# Designing a minibinder against avidin

This site poses a mixed chemical problem: an exposed loop offers backbone groups for hydrogen bonding, while a neighbouring pocket sets aromatic and aliphatic side chains beside polar ones. The target is avidin, the biotin-binding protein of bird egg white.

Target sequence: PRVFSSPQLLALLMWLRWQKLYKLCLLKTRQCNLTGWWKNDLGSKMYVSEVDSQGNFSGEYHTAVSSAQKPIEPSPLVGSQHLDEDGQCTFGFTVNWKFSDSTAVFVGQCFAEKGEEEILQTSWLLREKVDSQPNNWKATRSGQNIFTRMG

Starting binder, 80 residues: MSRIEELRERIKELSADPDALESEEFKDAIKALYLALKEESGDVADQIAVDLSDGTALVYNFENDELVESESVPFTYGLQ

Co-folded model of the target and the binder:
């Protein structure tokens, strides 16, 4: 039979406990980091720069819809994410469209389930510029987008 | 002037005339633009939008390089 003396058994159990805690720590440091290329369920793409130590990022948004009247141009985005230890953090970003006088904001949460692709579940508001305040009532739309990693 | 620029200019002309919006020439120009963009970059959006003067847009959807449907929306913008 494999019988350790009392001190050797304690050392082994402490080492095994430390390995288990270390693995759990690595799992907790598996953060949803938004850096990289994403596509939404409508075919739009976005690039998010390296997320800094404060959670800030910038990037580009490439709409899925082409304009028949103007060339497509990427539009800048700026935002931030929470740096939660558990991952699956929340975030927000603003897109200032280059080919229109409108602004979009996205808020959402990253989900990174074991064995599945990371997703960004978002809600957005699009504010269009109107000529005068009486037209304000028609200026804002809202919706949802799901982004996944681009390969 | 490139083929794509020519198509965009023609589409602008036709889109200013309500009667022309239903014409086969307009639809042919939209399809030609889609194909030209695909040939130029290989990465073309499946939807092409035409902004109209009344603040609405027409959105043309493509599948397998064919126009499959169009729809009118309250306005168009780059958000998707």
């Amino acid at each position: 039979p494999r019988v350790f003396s009392s001190p050797q058994l304690l050392a082994l159990l402490m080492w095994l406990r430390w390995q288990k805690l270390y693995k759990l720590c690595l799992l907790k440091t598996r953060q949803c980091n938004l850096t990289g290329w994403w596509k939404n369920d409508l075919g739009s793409k976005m690039y998010v720069s390296e997320v800094d130590s404060q959670g800030n990022f910038s990037g580009e948004y490439h709409t899925a819809v082409s304009s028949a009247q103007k060339p497509i141009e990427p539009s800048p985005l700026v935002g931030s994410q929470h740096l939660d230890e558990d991952g699956q953090c929340t975030f927000g970003f603003t897109v200032n469209w280059k080919f229109s006088d409108s602004t979009a904001v996205f808020v959402g949460q990253c989900f990174a389930e074991k064995g599945e692709e990371e997703i960004l579940q978002t809600s957005w508001l699009l504010r269009e510029k109107v000529d005068s305040q009486p037209n304000n009532w028609k200026a804002t739309r809202s919706g949802q987008n799901i982004f996944t990693r681009m390969g | 002037m490139s083929r794509i620029e020519e198509l965009r200019e023609r589409i602008k002309e036709l889109s200013a005339d309500p009667d022309a919006l239903e014409s086969e020439e307009f639809k042919d120009a939209i399809k030609a633009l889609y194909l030209a963009l695909k040939e130029e970059s290989g990465d073309v959006a499946d939807q092409i939008a035409v902004d109209l003067s009344d603040g609405t847009a027409l959105v043309y959807n493509f599948e397998n390089d064919e126009l499959v449907e169009s729809e009118s929306v309250p306005f168009t913008y780059g958000l998707q």

All structures and outcomes here come from computational predictions of the interface, with nothing measured. Initially, the binder's first helix and first strand meet avidin's loop from Val65 to Pro71, and its C-terminal tail reaches into the pocket. Each trial mutates the baseline, the best binder so far.

## The tail and the first strand

What follows in trial 1 from changing phenylalanine 75 to serine and glycine 78 to serine?

Result: The variant is a better predicted binder and becomes the baseline. Position 75 gives up packing on avidin's Glu128 and Arg141, while binder Thr76 picks up the target's Leu126 and Glu128. Ser78 forms a backbone hydrogen bond to avidin's Thr63 and touches Val65, where glycine made only glancing contacts. The tail may sit better, though neither mutation is isolated.

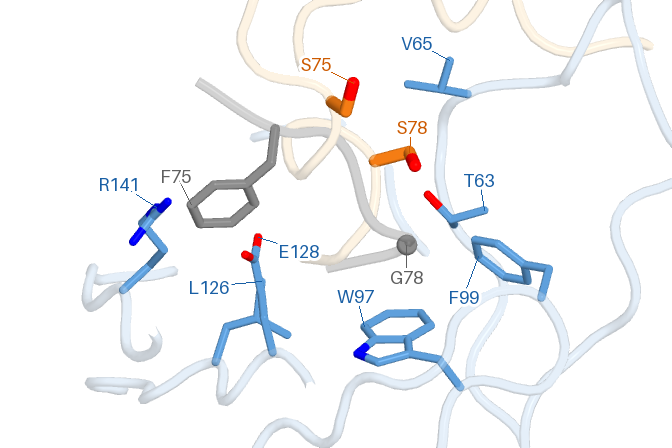
Glycine 78 to serine and phenylalanine 75 to serine near avidin's Thr63, Val65 and Arg141, with old side chains gray, new ones orange and target residues blue. These views use one predicted model apiece and draw its polar contacts as dashes; the discussion ignores those that don't recur across predictions.

How does trial 2 fare with isoleucine 11 to leucine, aspartate 43 to tyrosine and alanine 49 to isoleucine?

Result: Predicted binding is essentially unchanged, so the baseline stays. Leu11 still rests on avidin's Ala68, and position 43 still only grazes its Lys45. Ile49 adds packing on the target's Val65 and Ser67 and keeps the backbone bonds to Ser66 and Ala68, without net benefit.

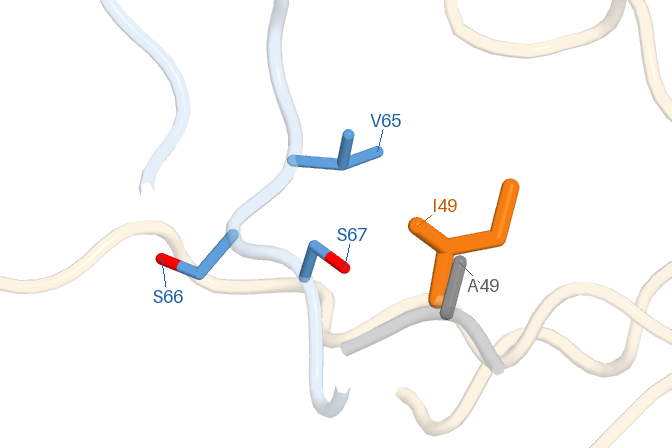
Alanine 49 to isoleucine beside avidin's Val65, Ser66 and Ser67.

What about trial 3, with arginine 8 to glutamate, lysine 12 to glutamate, alanine 49 to leucine and leucine 79 to tryptophan?

Result: This design underperforms badly in silico, and no reliable complex emerges. In the baseline, Arg8 and Lys12 donate hydrogen bonds to avidin's loop backbone, which glutamate side chains cannot do. Tryptophan may also crowd the space Leu79 fills among the target's Trp97, Phe99, Ser100 and Leu126.

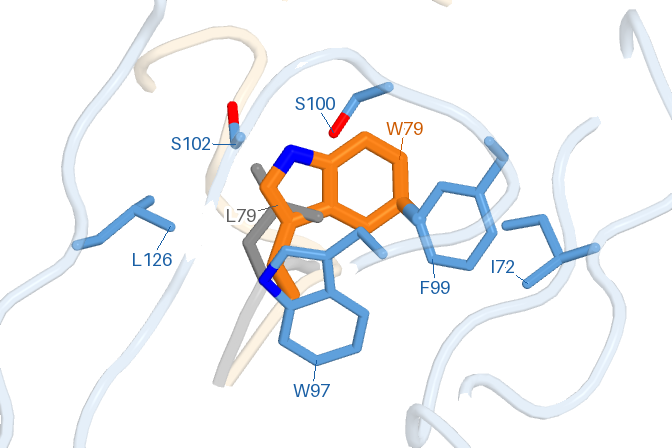
Leucine 79 to tryptophan among avidin's Trp97, Phe99 and Leu126.

Where does trial 4 land with alanine 20 to asparagine, serine 53 to proline, glutamate 69 to tyrosine and serine 78 to glycine?

Result: It is predicted to bind more weakly. Gly78 loses the bond to avidin's Thr63 and the packing on Val65. The other positions make no lasting target contact, though proline could alter the binder's own loop, so the cause remains open.

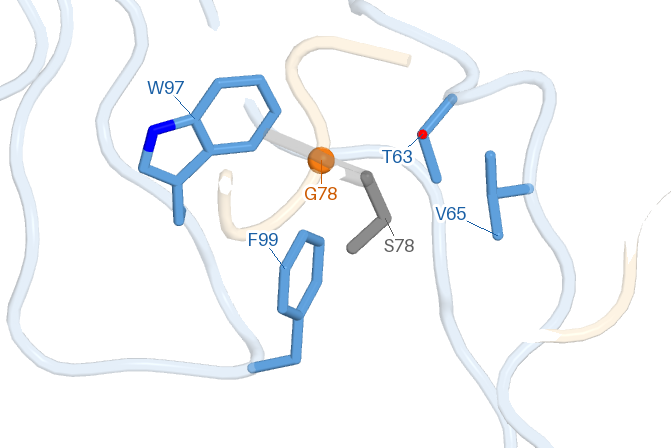
Serine 78 to glycine near avidin's Thr63, Val65, Trp97 and Phe99.

## The pocket and the first helix

What does trial 5 do by changing tyrosine 77 to aspartate, leucine 79 to alanine and glutamine 80 to serine?

Result: The variant is a far poorer predicted binder, with no dependable placement on avidin. Tyr77 had covered the target's Leu42 and Val65, Leu79 its aromatic patch, and Gln80 its Leu42 and Trp124. Shrinking all three probably leaves the pocket underfilled.

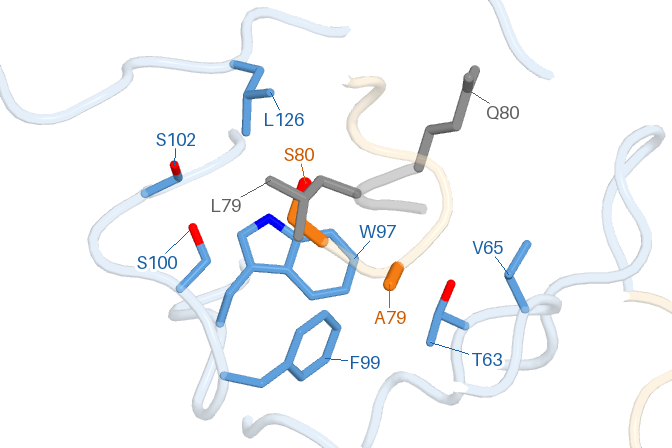
Glutamine 80 to serine and leucine 79 to alanine, laid onto the baseline's pose near avidin's Trp97, Phe99 and Leu126.

How do arginine 8 to histidine and tyrosine 77 to glutamate perform in trial 6?

Result: The pair underperforms in silico. His8 still bonds to avidin's loop backbone but no longer reaches Pro71. Glu77 leaves the target's Leu42 and Val65 to hydrogen-bond with Ser100 and Ser102, near Glu128. Like-charge repulsion may offset those new bonds, and binder Thr76 also loses its packing.

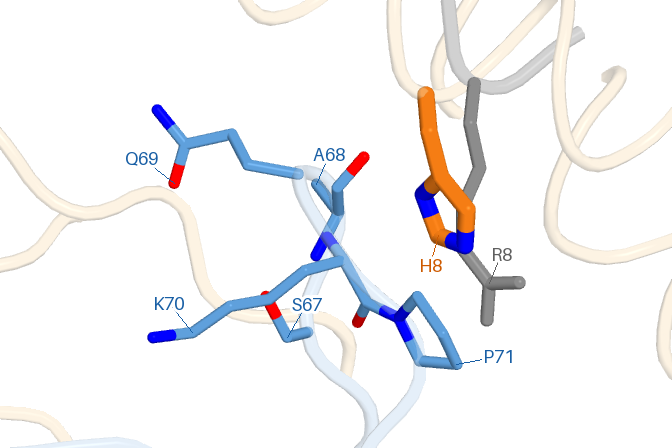
Arginine 8 to histidine beside avidin's loop from Ser67 to Pro71.

What happens in trial 7, with isoleucine 11 to valine, glutamine 47 to glutamate, tyrosine 77 to leucine and leucine 79 to lysine?

Result: Predicted binding is much weaker. Lys79 leaves avidin's aromatic patch for Val65, plausibly because a charge is costly to bury there. Leu77 only brushes the target's Leu126, and the shorter Val11 loosens contact with Ala68. Glu47 preserves glutamine's contacts.

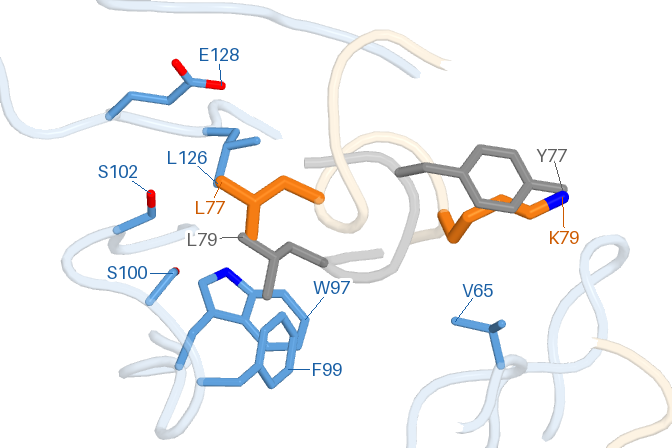
Leucine 79 to lysine and tyrosine 77 to leucine near avidin's Val65, Trp97 and Phe99, with the old binder laid onto the new pose.

And trial 8, with alanine 49 to serine and tyrosine 77 to methionine?

Result: This is a poorer predicted binder. Ser49 adds a hydrogen bond to the backbone of avidin's Ser66, but Met77 abandons the target's Leu42 and Val65 for Arg141. Binder Leu79 also loses avidin's Trp97, suggesting that the tyrosine helps position the tail.

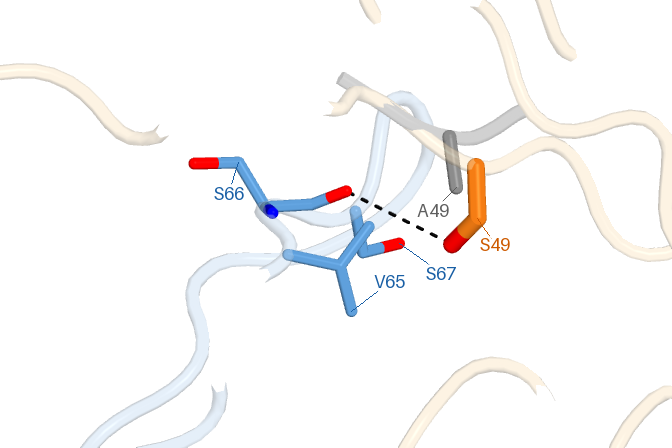
Alanine 49 to serine beside avidin's Val65, Ser66 and Ser67.

## Around the strand pairing

What comes of isoleucine 48 to threonine and alanine 49 to leucine in trial 9?

Result: The variant performs on a par with the baseline in silico and is not kept. Thr48 retains contact with avidin's Ala68 and hydrogen-bonds to Ser66, while Leu49 adds packing on the target's Val65. The backbone pairing survives, so leucine alone is unlikely to explain trial 3.

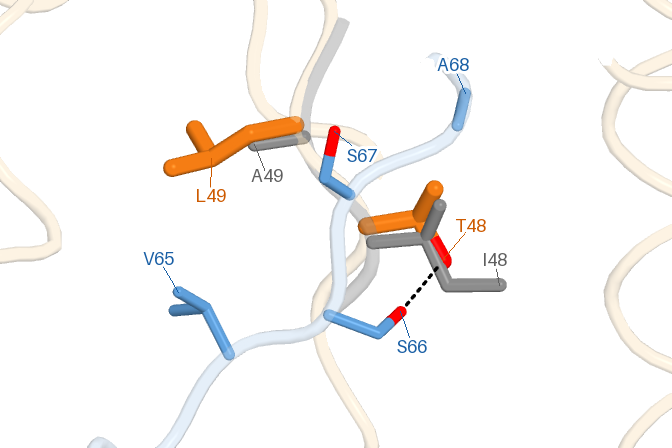
Alanine 49 to leucine and isoleucine 48 to threonine along avidin's Val65 to Ala68.

How does trial 10 turn out, with isoleucine 11 to glycine and valine 50 to alanine?

Result: It is predicted to bind far more weakly, and its position on avidin is uncertain. Ile11 had packed on the target's Ala68, whereas Val50 scarcely met Ala68 and Gln69. Removing nonpolar bulk and putting glycine in a helix may also destabilize the binder's fold.

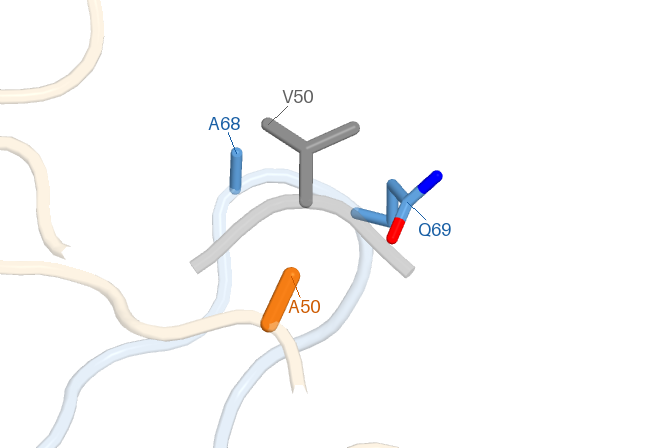
Valine 50 to alanine, laid onto the baseline's pose beside avidin's Ala68 and Gln69.

What is the effect in trial 11 of glutamine 47 to lysine, glutamate 71 to lysine and serine 78 to glycine?

Result: Predicted binding holds about level, and the baseline stands. Lys47 keeps the packing on avidin's Val65 and the backbone bond to Ser66, while binder position 71 stays out of contact. Gly78 loses the target's Val65 but retains the bond to Thr63, which therefore does not require serine.

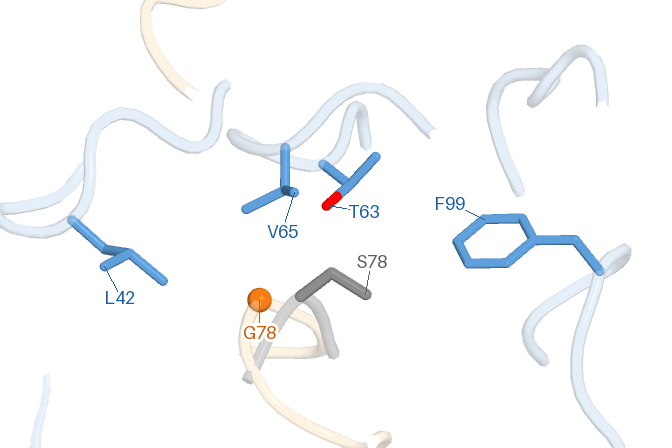
Serine 78 to glycine near avidin's Leu42, Thr63, Val65 and Phe99.

## The tail and the loop before the strand

What do threonine 76 to proline and serine 78 to glycine bring in trial 12?

Result: The design underperforms by a wide margin in silico. Position 76 moves from avidin's Leu126 and Glu128 to Val65, and Gly78 bonds to the target's Ser44 instead of Thr63. Binder Leu79 loses avidin's Phe99 and Ser100. Since glycine was tolerated in trial 11, proline's restricted backbone is the likelier cause.

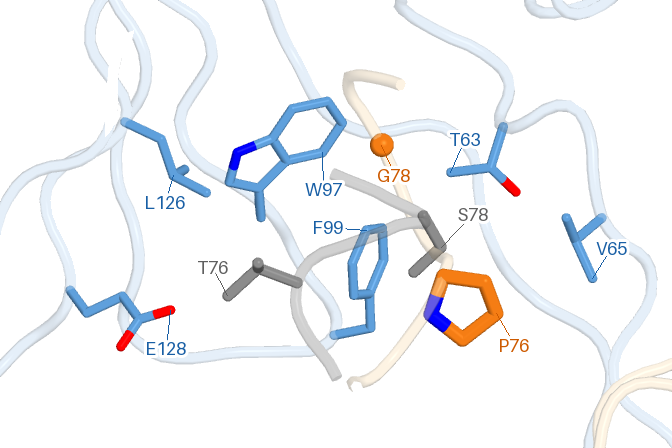
Serine 78 to glycine and threonine 76 to proline near avidin's Thr63, Val65, Leu126 and Glu128.

How does trial 13 compare, with lysine 12 to alanine, valine 44 to alanine, alanine 49 to glutamate and leucine 79 to lysine?

Result: It is a much poorer predicted binder. The pose shifts, and Lys79 retains only avidin's Phe99, again suggesting a mismatch between charge and pocket. Ala12 loses the target's Gln69, Ala44 loses a faint contact with Ser66, and Glu49 keeps the backbone pairing.

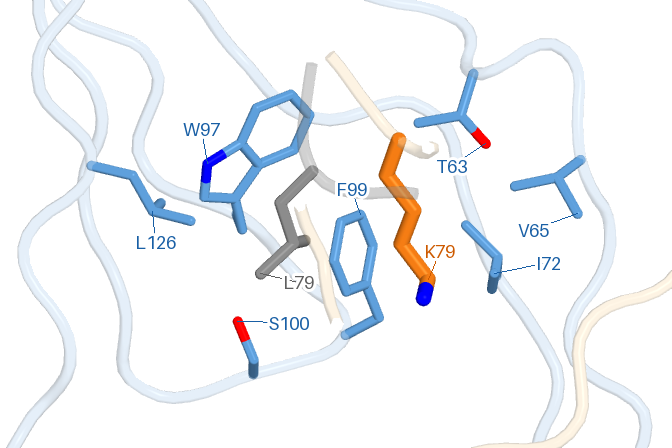
Leucine 79 to lysine near avidin's Trp97, Phe99, Ser100 and Leu126.

What does trial 14 yield with serine 15 to leucine, alanine 45 to proline, glutamine 47 to lysine and serine 75 to lysine?

Result: The variant is predicted to bind more tightly and becomes the baseline. Leu15 replaces a hydrogen bond to avidin's Gln69 with packing. Pro45 touches the target's Ala64 as well as Val65, and may stiffen the loop leading into the strand. Lys47 preserves its predecessor's contacts, and position 75 still has no steady partner.

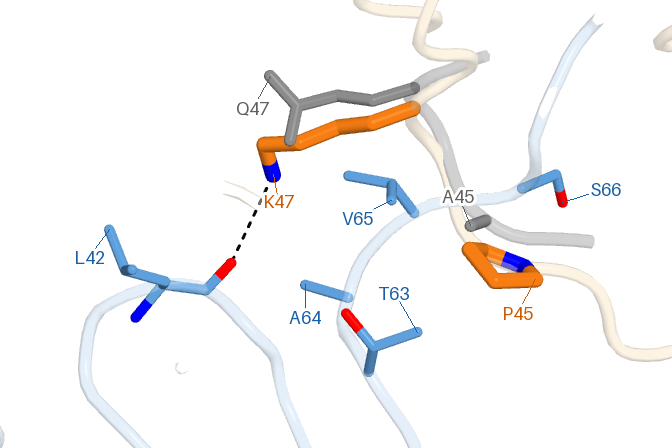
Glutamine 47 to lysine and alanine 45 to proline near avidin's Leu42, Ala64, Val65 and Ser66.

What happens in trial 15 with leucine 15 to serine, proline 45 to alanine, leucine 58 to arginine and serine 78 to glycine?

Result: Predicted binding weakens. Ser15 only skims avidin's Gln69, and Ala45 loses its Ala64. Gly78 keeps the bond to the target's Thr63, while binder position 58 makes no contact. This fits a contribution from Leu15 or Pro45, though Arg58 could instead disturb the fold.

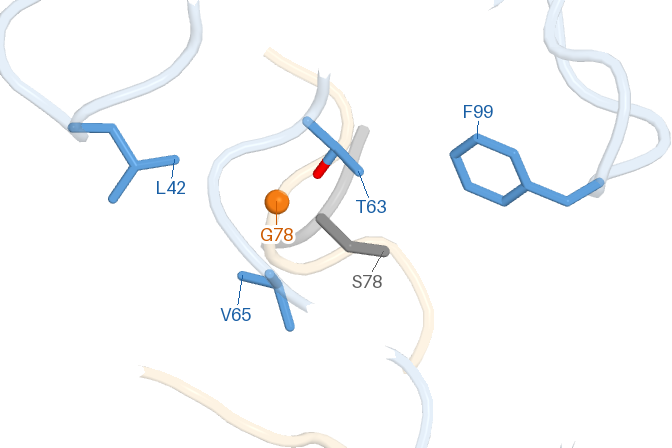
Serine 78 to glycine beside avidin's Leu42, Thr63, Val65 and Phe99.

How does trial 16 fare with asparagine 61 to histidine, glutamate 69 to tyrosine and serine 78 to glycine?

Result: The design outperforms the baseline in silico, and all three mutations are kept. Gly78 holds the bond to avidin's Thr63, and binder Gln80 gains a hydrogen bond to the target's Asn145. Binder positions 61 and 69 make no steady contact, and Tyr69 and Gly78 also appeared in trial 4, so the contacts do not fully explain the gain.

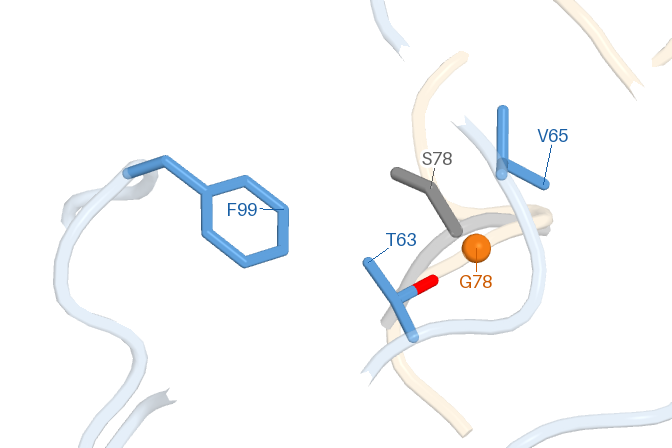
Serine 78 to glycine beside avidin's Thr63, Val65 and Phe99.

## What avidin asks of a binder

The best design comes from trial 16 and is a far better predicted binder than the start, with a confidently modelled interface.

Final sequence: MSRIEELRERIKELLADPDALESEEFKDAIKALYLALKEESGDVPDKIAVDLSDGTALVYHFENDELVYSESVPKTYGLQ

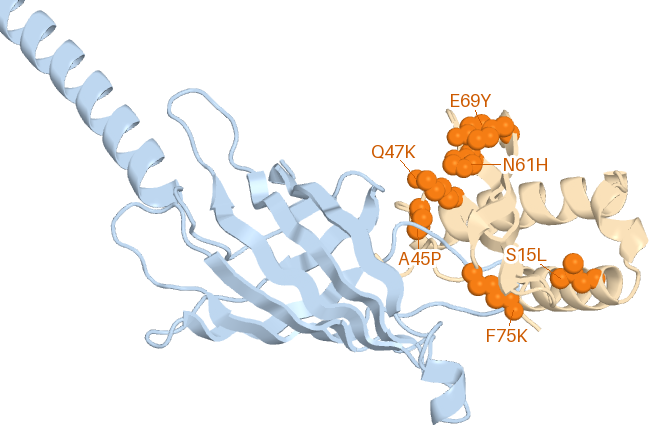
The final complex, with avidin pale blue, the binder pale orange and side chains that differ from the start as orange spheres.

Along avidin's exposed loop, the predictions favor backbone pairing through binder positions 47 and 49, where side chains can vary. They also favor long hydrogen-bond donors at binder positions 8 and 12, an aliphatic residue at 11 against the target's Ala68, and probably Leu15 and Pro45 together.

In the pocket, they favor binder Thr76 against avidin's Leu126, aromatic Tyr77 over its Leu42 and Val65, and glycine or serine at 78 bonding through the backbone to its Thr63. Binder Leu79 suits the target's Trp97 and Phe99, while Gln80 combines packing on its Trp124 with hydrogen bonding.

Although tested only in combinations, the features to avoid are acidic residues at binder positions 8, 12 and 77, glycine at 11, proline at 76, and a charged, tiny or oversized side chain at 79.